Substitutions in an antibody against YajC

The target is YajC, a bacterial subunit of the Sec translocon accessory complex.

Target sequence: MFKGKRHKEHQAMLSKLAAGDEVVTAGGLLGKVTEVNDSFVTVEIADGVRIKVQRQQISQLVPKGTYKSA

Starting antibody Fv: VH: QVQLLESGGKLVKPGGSLRLSCAASGFTFSDSTMIWIRQAPGKGLEWISYIKSDGVPFIYADSLMGRFTISRDNAKNSLYLQMNSLRTEDTAVYYCARRKQIELGLIELEAGLAHWGQGTLVTVSS VL: DIVMTQSPLSLPVTPGEPASISCRSSQSVLLIFGLNLLEWYLQKPGQSPQLLIYLASNRDSGVPDRFSGSGSGTDFTLKISRVEAEDAGVYYCMQSFGPPRTFGGGTKVEIK

In silico complex, binder last:
């Protein structure tokens, strides 16, 4: 299996994920991380609604405050 | 067995203050989102405010903003509502309630107010 | 605010007959994954409200199976297949999709 530069940058981002980070999933869902486990990241997508997302399905970090303003 | 018991409701004059309490038992209070809901006599239900397990409060109505403060004391399993600058339209039965948490596969959500107290009557009248 | 409109406002019912209560929201309360953030409550005379249905169609623990909820998006229905005397009271729908959470105006079910 071959890995490119973009894969390494993505893996570095995933390794730094923490509660409080705001993210977009591969499916396009915006949310705030509430918990990070080895395989899954728990993401709040609406008030009182959380989903468990496979770690690699987090596509990017977004600036703090994005979740509330969107 | 989950129990919620409100107290502190009484007759107060307009402009007065009152603190309501809700004593909780039968569940892990520190993990629960707690809610105040009121019902004016002969009227429907109004969701006033809630406070998450971490102590972050939310008050919905602008007319209550700055007058009402929700708080909790996890060591005493107690929820509070401090009401200031009371008006006649604040006359109501005040209920505390607990938000149910459910899991649906990979989804966790708060759905349902499965537990309610008996209510405490606040009357604001000259 | 999302306005929740219930009909009818009053519903007299003979024991043993079915009852149907409508709740309509001013905008969709359907979240992703098919989650309709809609709840039903019963307030019996002199009592606190009690949860009947959450997520539009799920009965809370201990709620008899004669109660069923249905609907999606903006239109929801609570049905009681055979009304019993203890079912008298005011029924409220509530949406938890938007801030603030809002209740419907209530439907008073009376036993004839």
């Amino acid at each position: 299996m071959f890995k490119g530069k973009r894969h390494k940058e993505h893996q570095a981002m995933l390794s730094k994920l923490a509660a409080g980070d705001e993210v977009v999933t591969a499916g396009g869902l915006l949310g705030k991380v509430t918990e990070v486990n080895d395989s899954f990241v728990t993401v709040e997508i609406a008030d009182g609604v959380r989903i468990k997302v496979q770690r690699q399905q987090i596509s990017q970090l977004v600036p703090k405050g994005t979740y509330k303003s969107a | 067995q989950v129990q919620l018991l409100e107290s502190g409701g009484k007759l107060v004059k307009p402009g007065g203050s009152l603190r309501l309490s809700c004593a909780a038992s039968g569940f892990t209070f520190s993990d629960s989102t707690m809610i105040w809901i009121r019902q004016a006599p002969g009227k429907g239900l109004e969701w006033i405010s809630y406070i998450k397990s971490d102590g972050v409060p939310f008050i919905y109505a602008d007319s209550l903003m700055g007058r009402f403060t929700i708080s909790r004391d996890n060591a005493k399993n107690s929820l509070y509502l401090q009401m200031n600058s009371l008006r006649t339209e604040d006359t109501a039965v005040y209920y505390c309630a607990r938000r149910k948490q459910i899991e649906l596969g990979l989804i966790e959500l708060e759905a349902g107010l499965a537990h309610w107290g008996q209510g405490t009557l606040v009357t604001v009248s000259s | 605010d999302i306005v929740m409109t219930q009909s009818p406002l009053s519903l007299p019912v003979t024991p043993g007959e079915p009852a149907s209560i409508s709740c309509r929201s001013s905008q969709s309360v359907l979240l992703i994954f098919g989650l309709n953030l809609l709840e039903w409550y019963l307030q019996k005379p002199g009592q606190s409200p009690q949860l009947l249905i959450y997520l539009a169609s799920n009965r809370d623990s201990g709620v008899p199976d004669r109660f069923s909820g249905s609907g999606s998006g903006t239109d929801f229905t609570l049905k009681i297949s055979r009304v019993e005397a203890e079912d008298a009271g005011v029924y409220y729908c509530m949406q938890s999709f938007g801030p603030p959470r809002t209740f419907g105006g209530g439907t008073k079910v009376e036993i004839k």

The site centres on two target strands, Thr42 to Ala46 and Val49 to Lys52, joined by the Asp47–Gly48 loop, with Leu29 and Lys32 nearby. Numbering is sequential along each chain; antibody residues are marked heavy or light, and all others belong to the target. Every structure and binding outcome here is a computer prediction, not a measurement. Each round modifies the running best, initially the starting antibody, and is compared with it.

Round 1. Problem: Heavy Glu110, in CDR-H3, lies against Gly48 and shares a backbone hydrogen bond with it. What does Glu110Val do? Solution: Predicted binding is reduced. Both contacts survive, while heavy Arg99 replaces heavy Lys52 as a partner of Asp47 and heavy Glu108 stops packing against Arg50. The cost may be indirect.

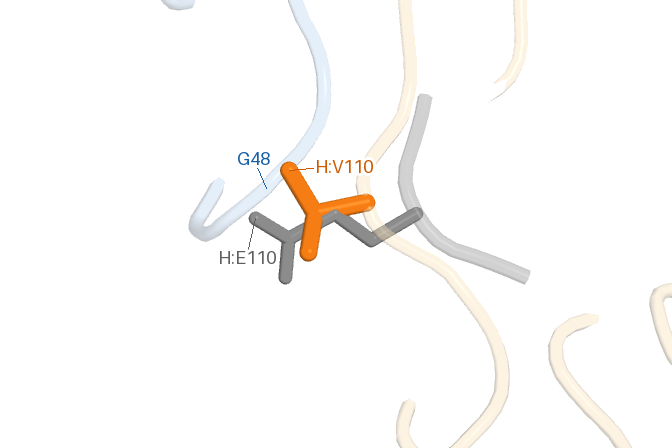
Heavy Glu110Val beside Gly48, with the old side chain gray, the new one orange and the target blue. These views use one predicted model apiece and draw its polar contacts as dashes; the description keeps to bonds found in a majority of the models.

Round 2. Problem: Heavy Lys52, in CDR-H2, forms a salt bridge with Asp47. How does Lys52Arg compare? Solution: Predicted affinity rises, making this the running best. Arginine bridges both Glu44 and Asp47, probably because its broad guanidinium group can span two carboxylates. Heavy Arg99 also engages Asp47.

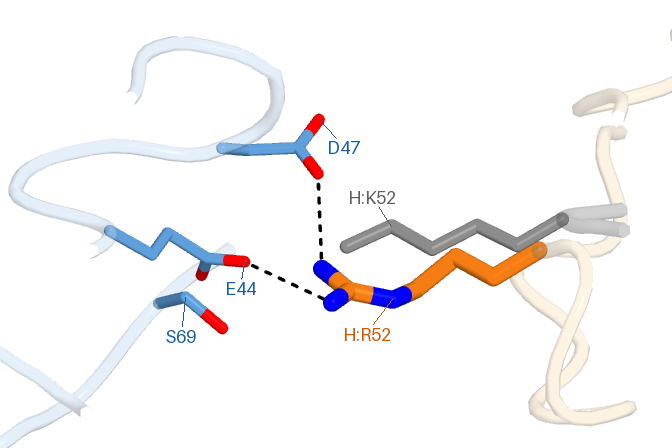
Heavy Lys52Arg with Glu44, Asp47 and Ser69.

Round 3. Problem: In CDR-L1, light Leu31 touches Val49 and light Ile32 touches Leu29. What follows from Leu31Gly with Ile32Glu? Solution: The predicted effect is strongly negative. Glycine makes no lasting contact, glutamate only grazes Ala46 and Val49, and light Phe33 leaves Ile51. The pair likely strips nonpolar cover from this patch.

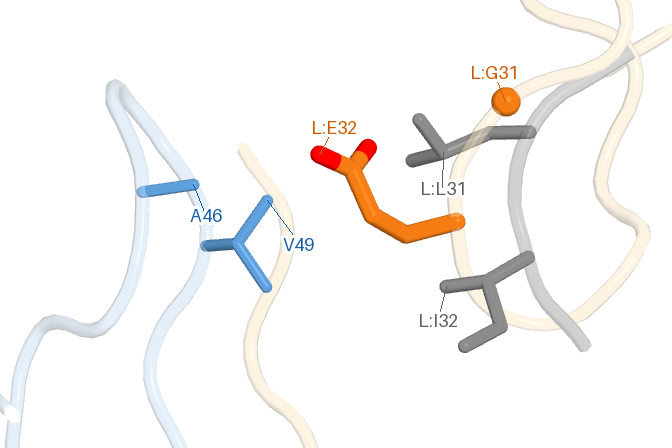
Light Leu31Gly and Ile32Glu near Ala46 and Val49, with the old binder overlaid on the new pose.

Round 4. Problem: Heavy Arg52 pairs with Glu44 and Asp47. What happens with Arg52Val? Solution: Predicted affinity falls sharply. Both salt bridges vanish, and valine, short and uncharged, apparently offers these acids nothing in return.

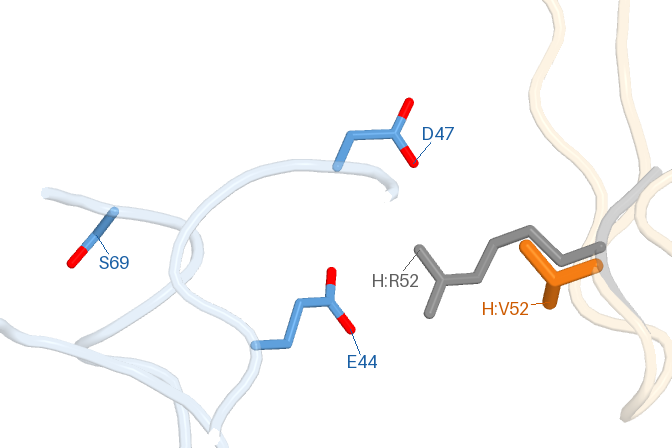
Heavy Arg52Val with Glu44, Asp47 and Ser69.

Round 5. Problem: Light Phe33 rests on Ile51. Does Phe33Tyr matter? Solution: Predicted binding is essentially unchanged, and phenylalanine stays. Tyrosine keeps the Ile51 contact, suggesting that the ring does the work and the hydroxyl adds little.

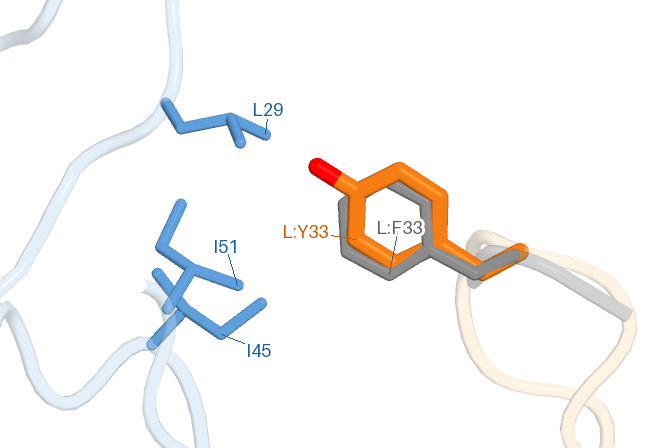
Light Phe33Tyr with Leu29, Ile45 and Ile51.

Round 6. Problem: Heavy Glu108 forms salt bridges with Arg50 and Lys52 and a backbone hydrogen bond with Arg50; light Arg101, in CDR-L3, pairs with Asp47. How do heavy Glu108Asp and light Arg101Lys fare together? Solution: The pair is predicted to be deleterious. Lysine still pairs with Asp47, but aspartate keeps only the backbone bond. Its shorter reach may be responsible, though neither substitution is tested alone.

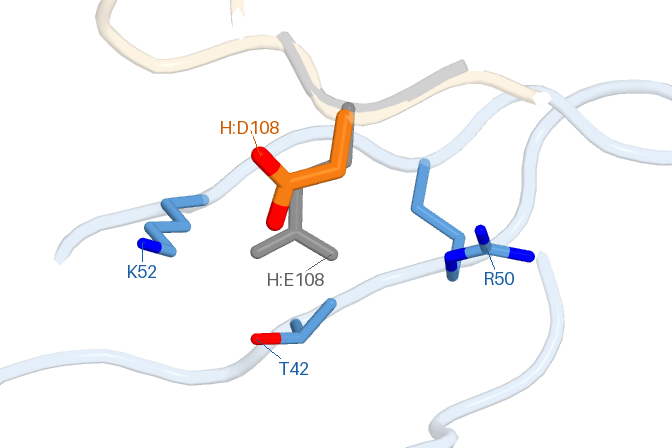
Heavy Glu108Asp with Thr42, Arg50 and Lys52.

Round 7. Problem: Heavy Tyr50 hydrogen-bonds to Asp47, while heavy Leu106 packs against target Lys52 and bonds to its backbone. What comes of Tyr50Glu with Leu106Phe? Solution: The design scores far below the running best. Phenylalanine keeps the backbone bond and contacts Ile51, but glutamate puts negative charge beside Asp47, which also loses heavy Arg99. Repulsion is a plausible cause, although the two effects cannot be separated.

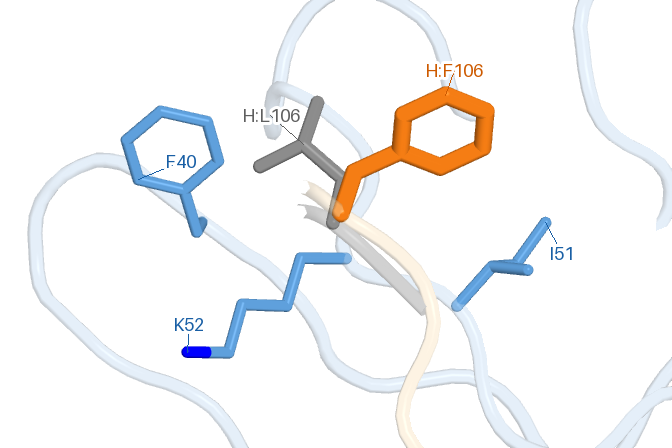
Heavy Leu106Phe with Phe40, Ile51 and Lys52.

Round 8. Problem: Heavy Arg99 pairs with Asp47, and heavy Leu109 touches Val49. What is the effect of Arg99Asn plus Leu109Tyr? Solution: Predicted binding is reduced. Tyrosine still meets Val49, but asparagine has no stable partner, and a new hydrogen bond from heavy Tyr60 to Asp47 seems insufficient compensation. Either the lost charge or the added bulk could be to blame.

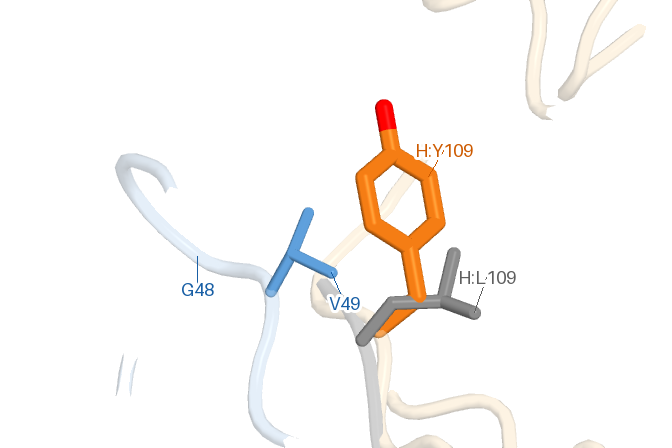
Heavy Leu109Tyr with Gly48 and Val49.

Round 9. Problem: Light Leu31 sits against Val49. How does its isomer perform in Leu31Ile? Solution: Predicted affinity falls. Isoleucine still touches Val49, so the contacts offer no clear explanation; branching next to the backbone may suit this loop less well.

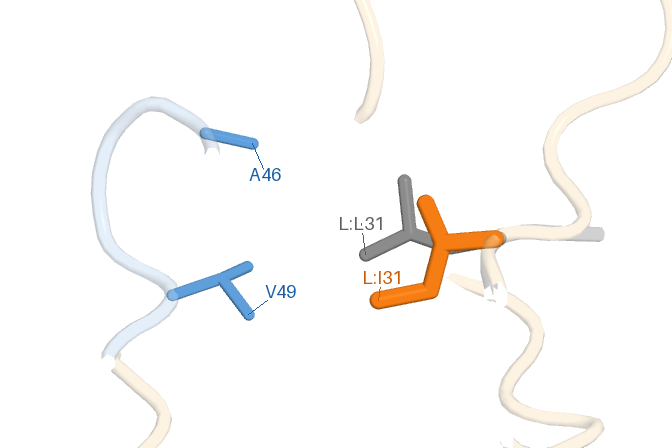
Light Leu31Ile with Ala46 and Val49.

Round 10. Problem: Heavy Leu106 meets target Lys52 through both side chain and backbone. What does Leu106Arg do? Solution: The predicted effect is negative. Arginine retains the backbone bond but packs against Phe40 instead, and the salt bridges from heavy Arg99 to Asp47 and heavy Glu110 to Arg50 disappear. A positive charge may be unwelcome near Lys52.

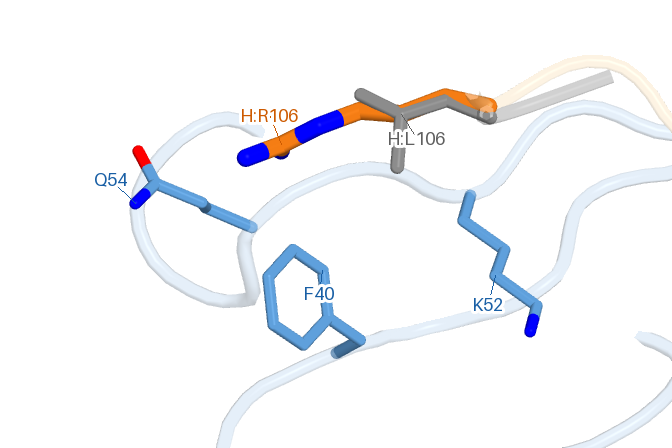
Heavy Leu106Arg with Phe40, Lys52 and Gln54.

Round 11. Problem: With heavy Leu106 again lying against target Lys52, what about Leu106Val? Solution: This variant scores below the running best. Only the backbone bond remains, suggesting that valine is too short to pack on the strand.

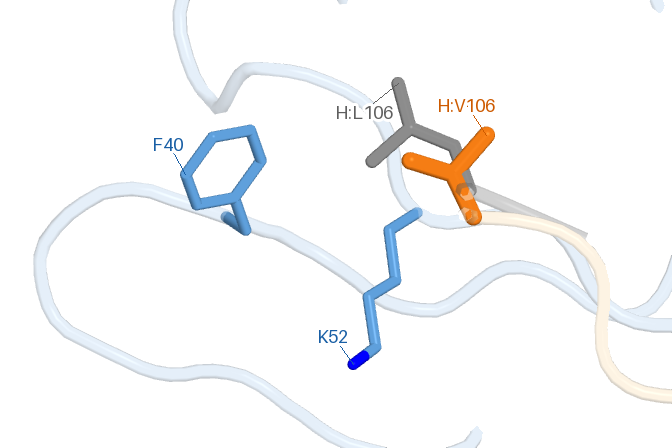
Heavy Leu106Val with Phe40 and Lys52.

Round 12. Problem: Heavy Glu108 pairs its charge with Arg50 and Lys52. What follows from Glu108Ile? Solution: Predicted binding is improved, and the substitution joins the running best. Isoleucine keeps the backbone bond and packs against both residues, while heavy Gln101 gains a hydrogen bond to Arg50. Covering their long hydrocarbon stems appears to outweigh the lost salt bridges, including those of heavy Arg99 and Glu110.

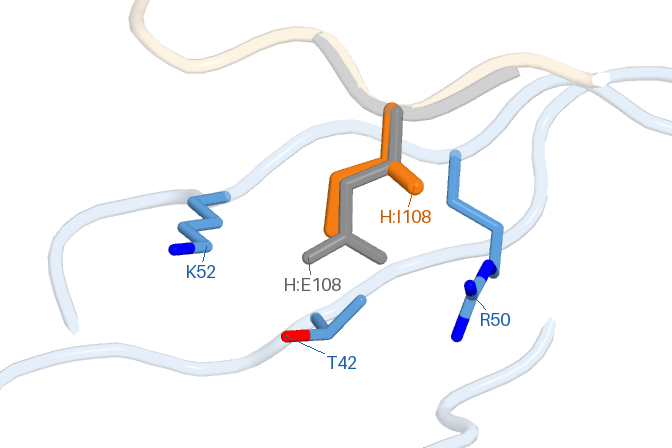
Heavy Glu108Ile with Thr42, Arg50 and Lys52.

Round 13. Problem: Heavy Leu106 packs against Lys52, and heavy Ile108 against Arg50 and Lys52. How does Leu106Val with Ile108Asn compare? Solution: Predicted affinity drops steeply. The backbone bonds persist and asparagine adds a hydrogen bond to Arg50, but neither side chain packs. Valine was already unfavorable alone, and losing isoleucine's nonpolar surface probably adds to the cost.

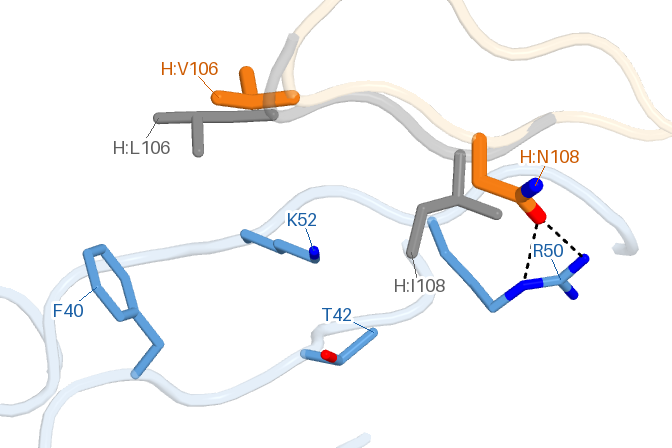
Heavy Leu106Val and Ile108Asn with Phe40, Thr42, Arg50 and Lys52.

Round 14. Problem: Light Leu31 contacts Val49. What does Leu31Met change? Solution: The substitution is predicted to be neutral, so leucine is retained. Methionine preserves the contact, perhaps because, like leucine, it is nonpolar and unbranched next to the backbone.

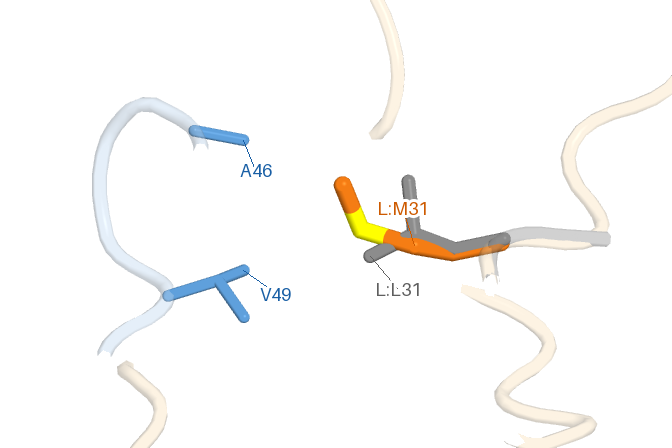
Light Leu31Met with Ala46 and Val49.

Round 15. Problem: Heavy Arg52 bridges Glu44 and Asp47, and light Arg101 also pairs with Asp47. What happens with heavy Arg52Leu and light Arg101Ile? Solution: Predicted binding is greatly reduced. The complex cannot be modelled reliably, leaving the new contacts unknown. Removing both positive partners of Asp47 plausibly costs the antibody its anchor.

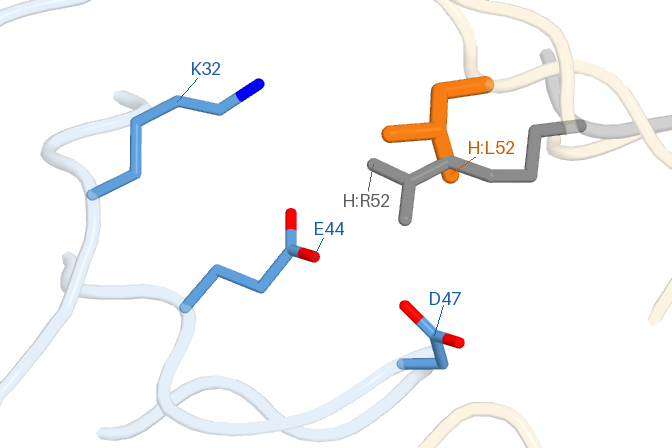
Heavy Arg52Leu with Lys32, Glu44 and Asp47.

Round 16. Problem: Heavy Arg52 engages Glu44 and Asp47, while light Ile32 touches Leu29. How do heavy Arg52Tyr and light Ile32Leu fare? Solution: They score far below the running best. Tyrosine packs against Asp47 and hydrogen-bonds to it, leucine only brushes Leu29, and light Phe33 loses Ile51. As in round 4, the missing charge is a likely cause, though the light-chain substitution may contribute.

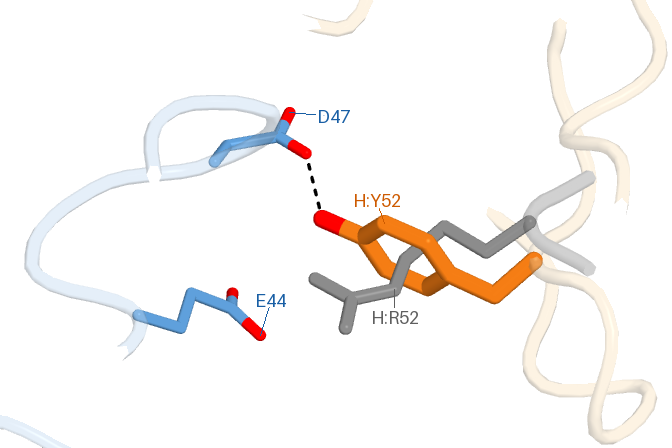
Heavy Arg52Tyr with Glu44 and Asp47.

Round 17. Problem: Light Leu31 and Phe33 cover Val49 and Ile51, respectively. What comes of Leu31Pro with Phe33Gly? Solution: The pair is predicted to be strongly deleterious. Neither new residue holds a contact, light Ile32 leaves Leu29, and the antibody shifts on the target. Lost nonpolar bulk and an altered loop shape could both be involved.

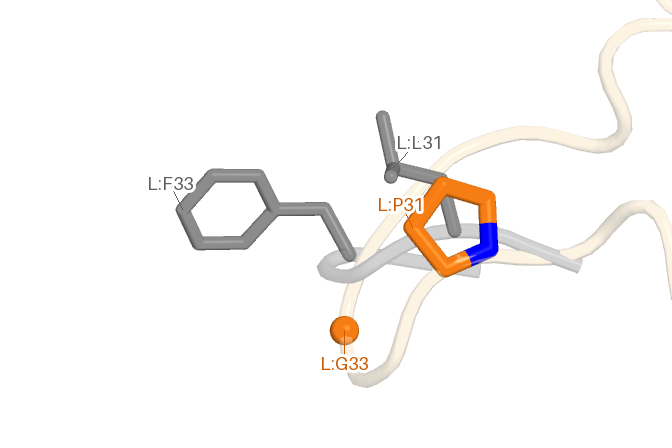
Light Leu31Pro and Phe33Gly, with the old binder overlaid on the new pose.

Round 18. Problem: Heavy Leu106 packs against target Lys52, and heavy Leu109 against Val49. What does Leu106Phe with Leu109Ala do? Solution: The predicted effect is positive, and both are kept. Phenylalanine retains the backbone bond and reaches Ile51, alanine just skims Gly48, and light Phe33 gains Leu29 and Ile45. The smaller alanine may let the aromatic rings settle closer, but neither substitution can be credited alone.

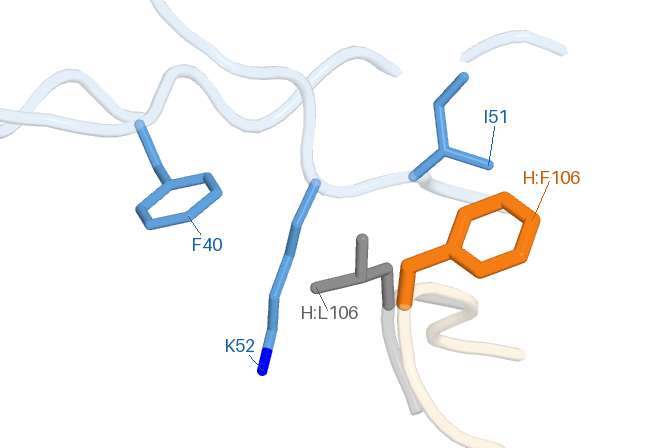
Heavy Leu106Phe with Phe40, Ile51 and Lys52.

The best design overall carries heavy Lys52Arg, Leu106Phe, Glu108Ile and Leu109Ala. Its predicted binding is far above that of the start, and its interface is modelled with confidence.

Final sequence: VH: QVQLLESGGKLVKPGGSLRLSCAASGFTFSDSTMIWIRQAPGKGLEWISYIRSDGVPFIYADSLMGRFTISRDNAKNSLYLQMNSLRTEDTAVYYCARRKQIELGFIIAEAGLAHWGQGTLVTVSS VL: DIVMTQSPLSLPVTPGEPASISCRSSQSVLLIFGLNLLEWYLQKPGQSPQLLIYLASNRDSGVPDRFSGSGSGTDFTLKISRVEAEDAGVYYCMQSFGPPRTFGGGTKVEIK

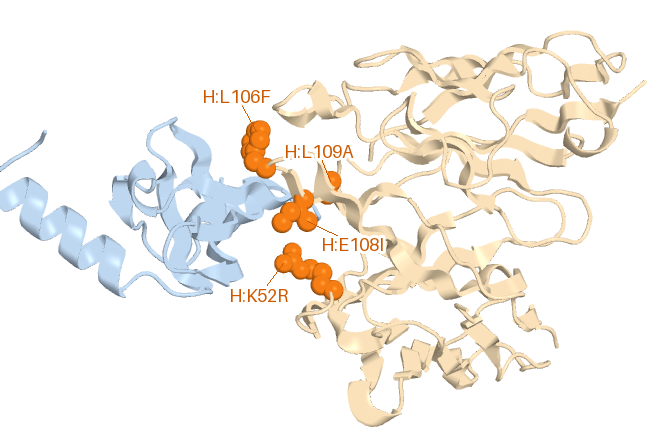
The final complex, with the target pale blue, the binder pale orange and the changed side chains as orange spheres.

The predictions favor three features against this target. The first is positive charge and hydrogen-bond donors around its acids: heavy Arg52 spans Glu44 and Asp47, with heavy Tyr50 and light Arg101 also holding Asp47. Uncharged replacements at heavy 52, or an acid at heavy 50, appear only in poorer designs.

The second is backbone pairing of heavy 106, 108 and 110 with Lys52, Arg50 and Gly48. Here the predictions prefer leucine at 106, or phenylalanine combined with alanine at 109, along with isoleucine at 108 and glutamate over valine at 110. Avoid valine or arginine at 106, and do not assume that the target's basic residues need an acid at 108.

The third is nonpolar cover from CDR-L1 over Leu29, Ile45, Ala46, Val49 and Ile51. The predictions favor leucine or methionine over isoleucine at light 31, an aromatic ring at light 33, and avoiding combinations that put glycine, proline or an acid into this stretch.